The target was bacterial Ferrous iron transport protein A, with the sequence: MRNLTHGKLNTEYIIKAVETNDKELKEFLFTLGCYEGETVTIISILAENYVIAVKDARYSIDKDLAEVISI

The starting binder was a nanobody, numbered here sequentially along its chain: QVQLVESGGGSVQAGGSLRLSCAASGSTSKLKSMAWFRQAPGKGREGVAVINSNTYYADAVKGRFTISQDNAKNTLYLQMNSLKPEDTAMYYCAAARAELDPDHVFNPELYQYWGQGTQVTVSS

The predicted pose of the binder on its target:
């Protein structure tokens, strides 16, 4: 099963699922626009922080958050 | 898994100063954005100041308020100078696990963790 940390830079992926039992984490990612069917792109990676583009916004998330986004 | 507790609120005359503190505890190492919001009676929460890799201020407080943090103590501060009656509100500390887009830093829905608030009252 592939997650966002396995993705290539500047490549658009469709989110297949957010794979976590942590309801707060799942709700937070949903608020950013990270949910099934939405597109996400990795813009850059620095020190295990992922700058992602989703729904016309950019966010820097840590690896733990990127790992739960299935692509 | 993150708790935020504000302190430092109180009553002050217009022109005075106050310094708010927000003590963070729990899994604080993963917090990437911290903010002060405020809410006057009968109004929605509005953003005051945000700190992540940069600092951001609402227009109404620019030049009067300064946000800062002490990572060694897991503490967020808001230095409020030249206070006005319109600054009267409940002030809330908030935090999120992402560095938020500059265009969205004042959107309260993007913040996961909130304190209980501390009251600031500025009399004329």
């Amino acid at each position: 099963m592939r997650n966002l940390t396995h993705g290539k830079l500047n490549t658009e992926y469709i989110i297949k699922a957010v794979e976590t039992n942590d309801k707060e984490l799942k709700e937070f990612l949903f608020t950013l626009g990270c949910y099934e069917g939405e597109t996400v792109t990795i813009i850059s990676i620095l020190a295990e922080n992922y700058v992602i583009a989703v729904k016309d916004a950019r966010y820097s998330i840590d690896k733990d958050l990127a790992e739960v986004i299935s692509i | 898994q993150v708790q935020l507790v504000e302190s430092g609120g109180g009553s002050v005359q217009a022109g005075g100063s106050l310094r708010l503190s927000c003590a963070a505890s729990g899994s604080t190492s993963k917090l990437k954005s911290m903010a002060w919001f405020r809410q006057a009676p009968g109004k929605g929460r509005e953003g005051v100041a945000v700190i992540n890799s940069n600092t951001y201020y609402a227009d109404a407080v620019k030049g009067r308020f300064t946000i800062s943090q002490d990572n060694a103590k897991n503490t967020l501060y808001l230095q409020m100078n030249s206070l006005k009656p319109e600054d009267t509100a409940m002030y809330y500390c908030a935090a999120a696990r992402a560095e938020l887009d500059p265009d969205h830093v004042f959107n309260p829905e993007l913040y996961q963790y909130w304190g209980q608030g501390t009251q600031v009252t500025v009399s004329s």

All structures and binding outcomes below came from computer predictions, and none was measured.

The first design made the replacement D103Y in the binder's CDR3 loop, where D103 had no lasting contact with the target. The modelled interface deteriorated, so the starting nanobody remained the reference, the best design so far and the basis for the next. Y103 found no steady partner either, and the contacts did not explain the decline.

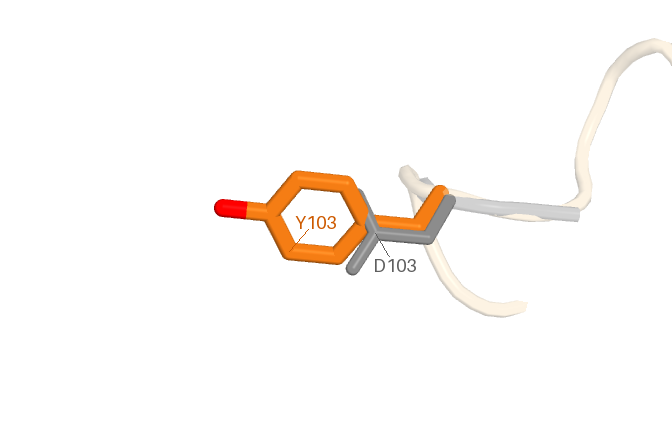
The D103Y replacement, with no target residue close enough to draw; close-ups show old side chains in gray, new ones in orange and target residues in blue. The close-ups each come from a single predicted structure, whose polar contacts are dashed; the description keeps to bonds found in a majority of the models.

Two CDR3 replacements, R97E and L110D, came next. R97 had formed a salt bridge with the target's D62 and rested against its L65, while L110 had leaned on target T31. Computed binding went down sharply, and no reliable bound arrangement emerged. A glutamate facing D62 would turn attraction into repulsion, and an aspartate would be a poor substitute for leucine's nonpolar contact. Either could have been responsible.

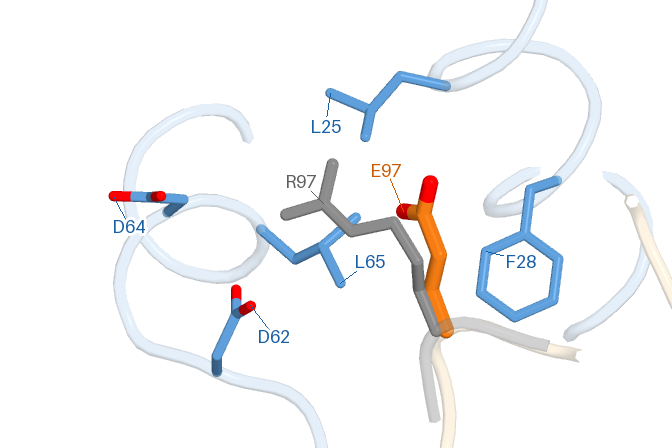
R97E laid onto the earlier design's pose, with target L25, F28, D62, D64 and L65.

H104D altered a CDR3 histidine that only grazed the target's A57 and Y59. The calculation disfavored it. This was despite a new hydrogen bond from D104 to Y59 and a new contact between binder K32 and target I61. Perhaps a negative charge was unwelcome on a target already rich in acidic residues. An added hydrogen bond need not repay the cost of drawing a charged group out of water.

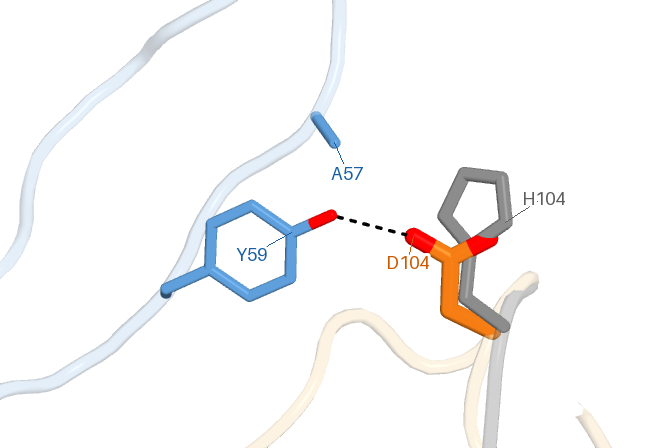
H104D beside target A57 and Y59.

The next design combined A96V with R97A. In the reference, the small A96 sat against F28 on a target helix, and its neighbor R97 reached the target's D62 and L65. The modelled interface deteriorated severely, leaving no dependable pose to inspect. Alanine could not have kept the salt bridge, and the branched valine may have crowded F28, but the two effects could not be separated.

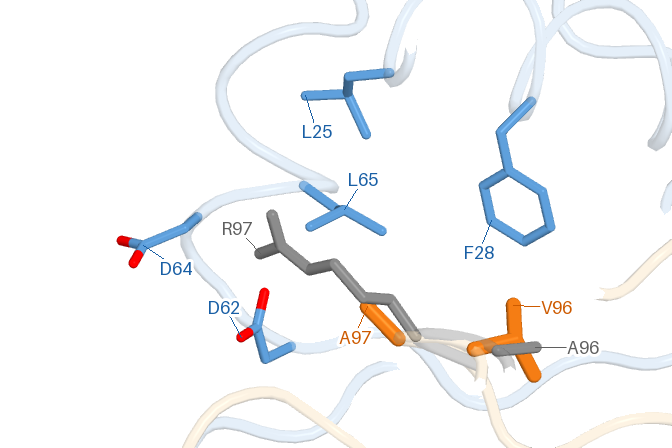
A96V and R97A near target L25, F28, D62, D64 and L65.

L100P and Y113W were then introduced together in CDR3. L100 had packed against Y59 on a target strand, whereas Y113 had just brushed target E24. The pair was strongly disfavored, and the prediction could not place the binder with confidence. Proline restricts the backbone and lacks an amide hydrogen, so it might have distorted the stretch in which binder residues 99 and 101 made backbone hydrogen bonds to the target. The bulkier tryptophan could also have contributed.

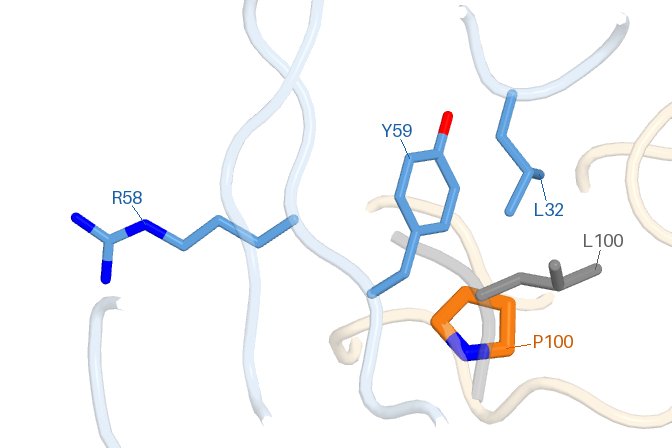
L100P with target L32, R58 and Y59.

R97N changed only the binder arginine that paired with target D62 and touched L65. Computed binding fell steeply, with no trustworthy pose. Asparagine is polar, but it is short and uncharged. This single replacement suggested that the position needed arginine's reach, its positive charge or both, which also fitted the earlier designs containing glutamate or alanine there.

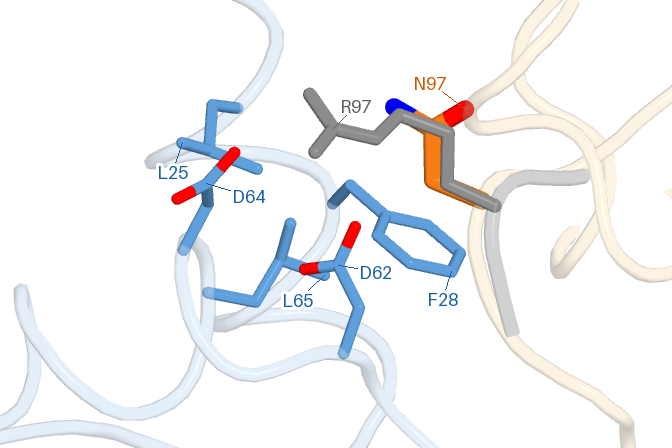
R97N with target L25, F28, D62, D64 and L65.

Another CDR3 pair was E99A with Y113D. The backbone of E99 had been hydrogen-bonded to the backbone of target S60, and Y113 lay at the edge of contact with target E24. The modelled interface deteriorated greatly, and the binder's placement became uncertain. Alanine can still make a backbone hydrogen bond, though it may have favored a different loop shape. Alternatively, the aspartate at 113 may have been repelled by E24.

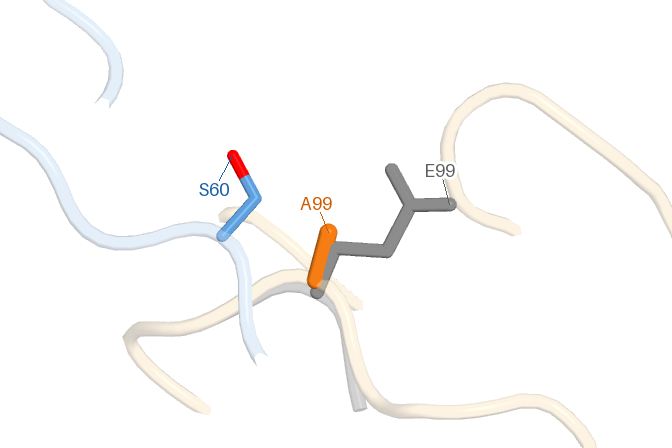
E99A next to target S60.

D101G removed the side chain from a well-connected CDR3 residue. D101 had packed against target A57 and made two kinds of hydrogen bond to the main chain of target R58, one from its own backbone and one from its side chain. The calculation disfavored this heavily and gave no convincing bound structure. Glycine probably gave up the side-chain anchor while making the loop more flexible.

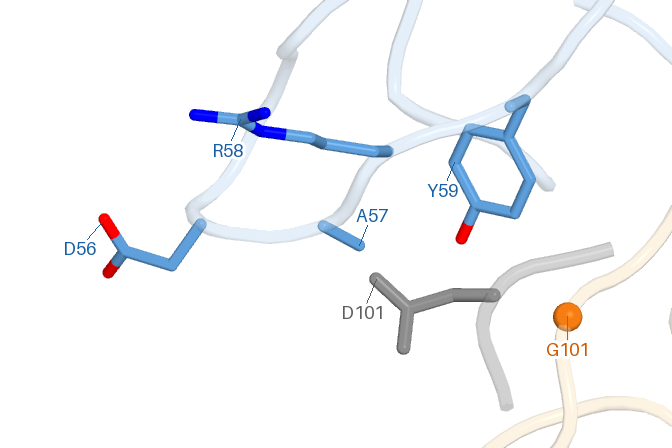
D101G beside target D56, A57, R58 and Y59.

The following design paired K32H in CDR1 with L100F in CDR3. K32 had hydrogen-bonded to target N49 and lain against D62, and L100 had rested on target Y59. Computed binding went down a long way. H32 scarcely reached either of the lysine's partners. F100 touched both F28 and Y59, but binder D101 lost its contact with A57 and binder L110 lost its contact with T31. The shorter histidine and a loop displaced by the larger ring were both plausible causes.

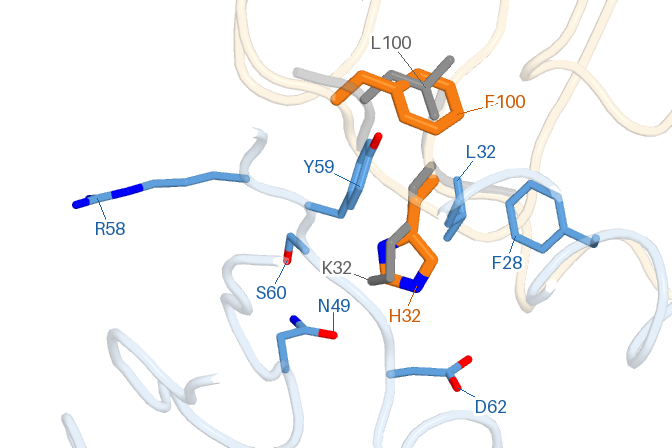
K32H and L100F among target F28, L32, N49, R58, Y59, S60 and D62.

A98V was tested together with D101G. A98 had nestled against target F28, while D101 held the target strand at A57 and R58. The modelled interface deteriorated drastically, and no pose could be trusted. Because D101G had already caused a large decline alone, this design said little about whether valine could fit at position 98.

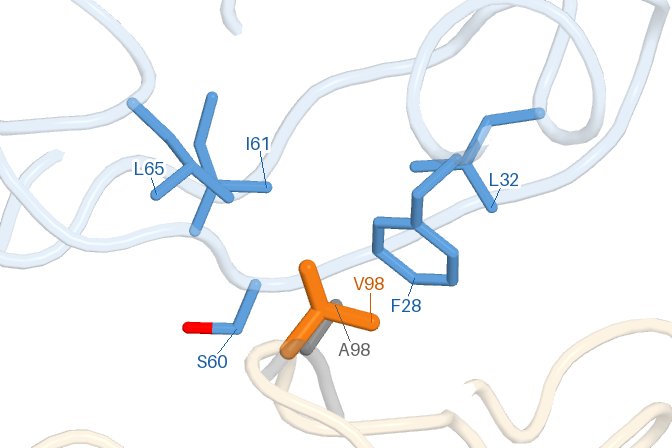
A98V with target F28, L32, S60, I61 and L65.

D101N was a subtler change to the binder aspartate that gripped target A57 and the R58 backbone, keeping its size but removing its charge. It too was strongly disfavored, with no reliable binding arrangement. Taken with the glycine result, this suggested that filling the space was not enough. The carboxylate itself probably mattered, since it accepts hydrogen bonds from a backbone more strongly than a neutral amide does.

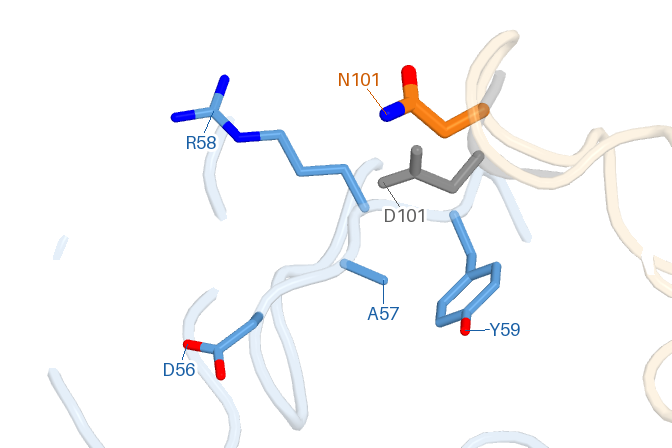
D101N beside target D56, A57, R58 and Y59.

K30R in CDR1 was next combined with L100F. K30 had made a salt bridge to target D64, and L100 had packed on target Y59. Computed binding went down. R30 bridged to both D62 and D64, F100 kept the Y59 contact, binder K32 gained contacts with S60 and I61, and binder H104 settled against A57. However, the D101 contact with A57 and the L110 contact with T31 disappeared again. Those recurring losses pointed tentatively to the phenylalanine, and the value of R30 alone remained unknown.

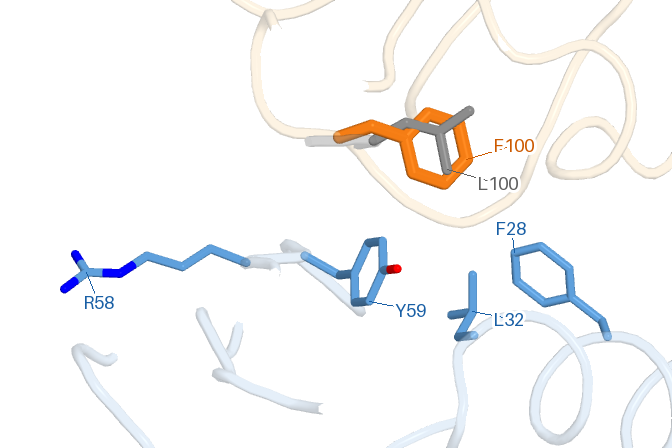
L100F with target F28, L32, R58 and Y59.

D103N and N107E changed two CDR3 residues, neither of which had a steady partner on the target. The modelled interface improved, and this design became the reference, carrying both replacements forward. The new residues made no lasting target contacts either, so the contacts offered no explanation. In effect a negative charge had moved along the loop, possibly altering its preferred shape, but neither replacement could be credited separately.

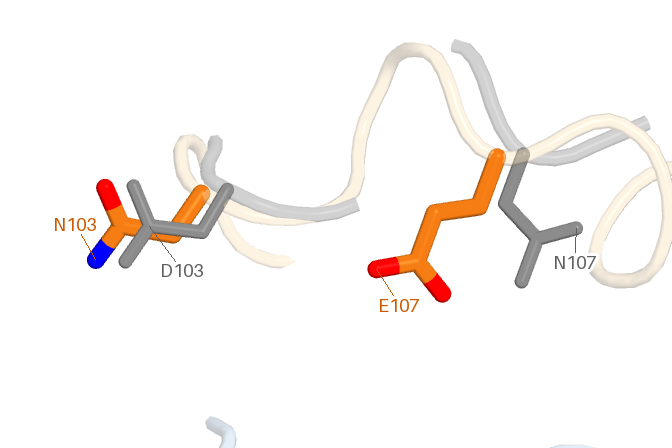
D103N and N107E, with no target residue near enough to be drawn.

On this new reference, N52Q in CDR2 was paired with E99R in CDR3. N52 had made no consistent contact, and E99 had engaged target S60 through a backbone hydrogen bond. The calculation favored the pair, and both were kept in the updated reference. R99 preserved the backbone bond and also packed against S60, while Q52 still had no steady partner. The added packing and a charge better suited to an acidic target made R99 the likelier contributor, although it was not tested alone.

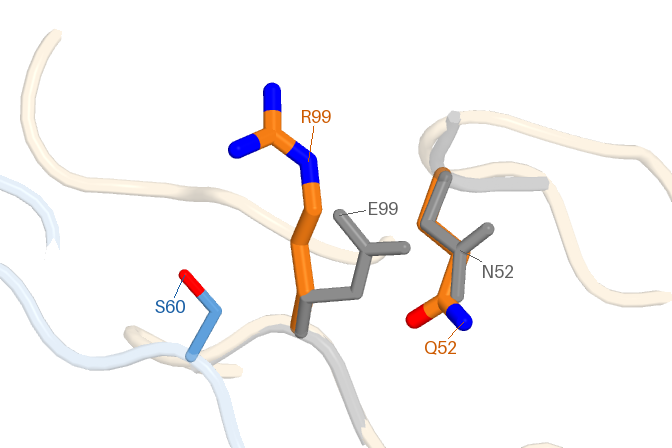
N52Q and E99R, with target S60.

R99N and D101Q then changed the residues on either side of L100. R99 had bonded to and packed against target S60, and D101 now packed against both A57 and R58 while keeping its hydrogen bonds to the R58 backbone. Computed binding dropped sharply, and the prediction settled on no credible pose. Glutamine, like glycine and asparagine before it, lacked the carboxylate at 101. That may have been sufficient, though shortening residue 99 could have added to the loss.

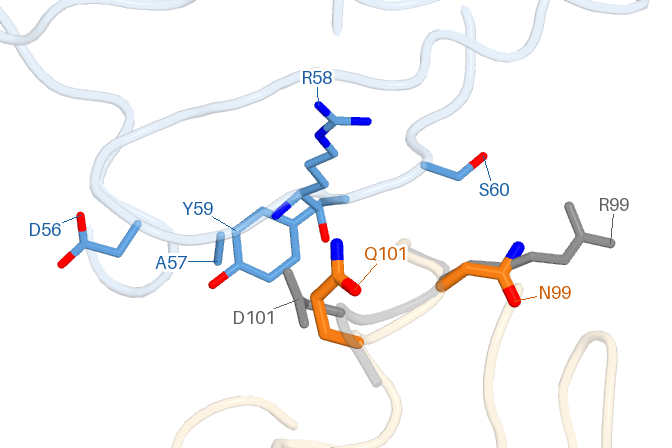
R99N and D101Q along target D56, A57, R58, Y59 and S60.

L100F was also tried by itself, replacing the binder leucine that lay against target Y59. The modelled interface deteriorated markedly. F100 still touched Y59, and binder L110 gained a contact there, but R99 no longer packed against S60 nor D101 against A57. That last contact had now been lost in every design containing F100, which suggested that the larger ring pushed the neighboring loop residues out of position.

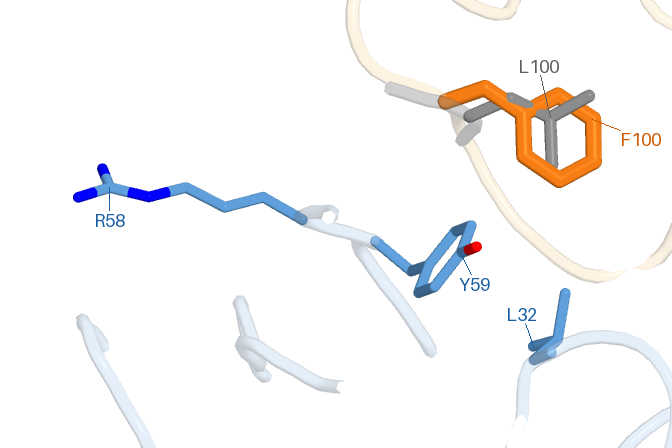
L100F beside target L32, R58 and Y59.

L100V put a smaller hydrophobic side chain in place of the same leucine on target Y59. It was disfavored by a wide margin. V100 made only glancing contact with R58 and Y59, presumably because valine is a carbon shorter and branches close to the backbone. Together with the phenylalanine designs, this implied that the site needed leucine's particular size and shape as well as its nonpolar character.

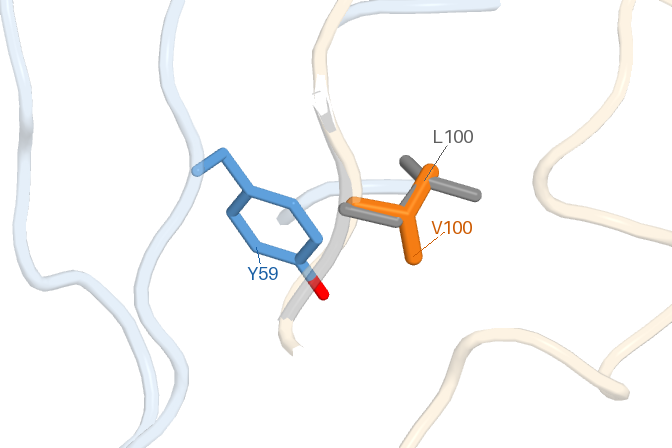
L100V next to target Y59.

H104K returned to the CDR3 histidine that only skimmed target A57 and Y59. Computed binding went up, and the replacement was retained. K104 packed against A57, probably using the long nonpolar stem of its side chain. Its positive charge may also have suited the acidic target, consistent with the decline seen when aspartate occupied this position.

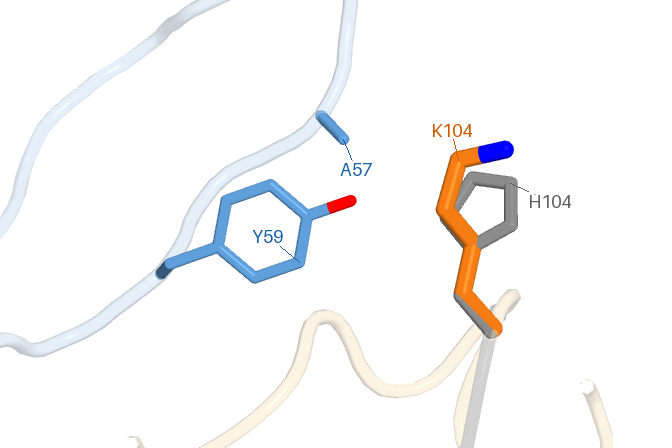
H104K with target A57 and Y59.

That design was the best overall. It carried N52Q, E99R, D103N, H104K and N107E, and its confidently modelled interface was greatly improved over the start. In its predicted complex, binder R99 made a further hydrogen bond to S60, R97 also packed against F28, and Y113 both touched and hydrogen-bonded to E24. The original contacts of binder K32 and L110 were no longer evident.

Its sequence was: QVQLVESGGGSVQAGGSLRLSCAASGSTSKLKSMAWFRQAPGKGREGVAVIQSNTYYADAVKGRFTISQDNAKNTLYLQMNSLKPEDTAMYYCAAARARLDPNKVFEPELYQYWGQGTQVTVSS

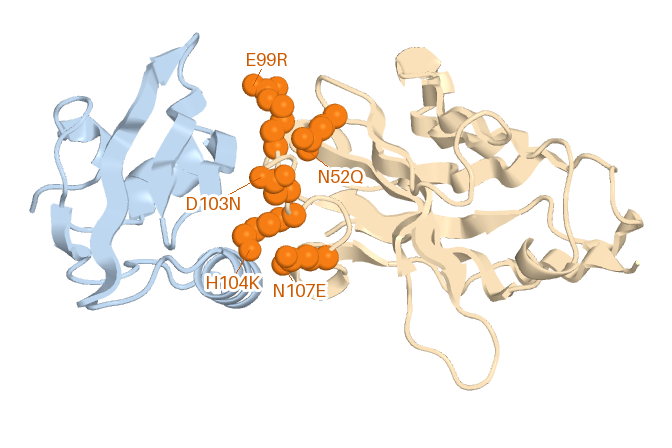
The whole final complex, with the target in pale blue, the binder in pale orange and side chains that differ from the start as orange spheres.

For this target, the predictions favored a CDR3 loop that lay along the strand from A57 to D62 while covering F28 on the nearby helix. The clearest preferences were at three binder positions: a long, positive arginine at 97 to pair with target D62, a leucine at 100 to fit against Y59, and an aspartate at 101 to hold the R58 backbone. Around them, the favored design kept alanines at 96 and 98 and a glutamine at 112 against F28, a lysine at 30 opposite D64, and a tyrosine at 113 beside E24, although none of these was tested by a single replacement. Long, positive side chains were favored at 104 against A57 and, less certainly, at 99 against S60.

The calculations argued against shortening and neutralizing residue 97, making residue 100 larger or smaller, removing the carboxylate at 101, and placing tyrosine at 103 or aspartate at 104. New contacts generally went with better predicted binding only when the loop kept its existing hold on the target strand.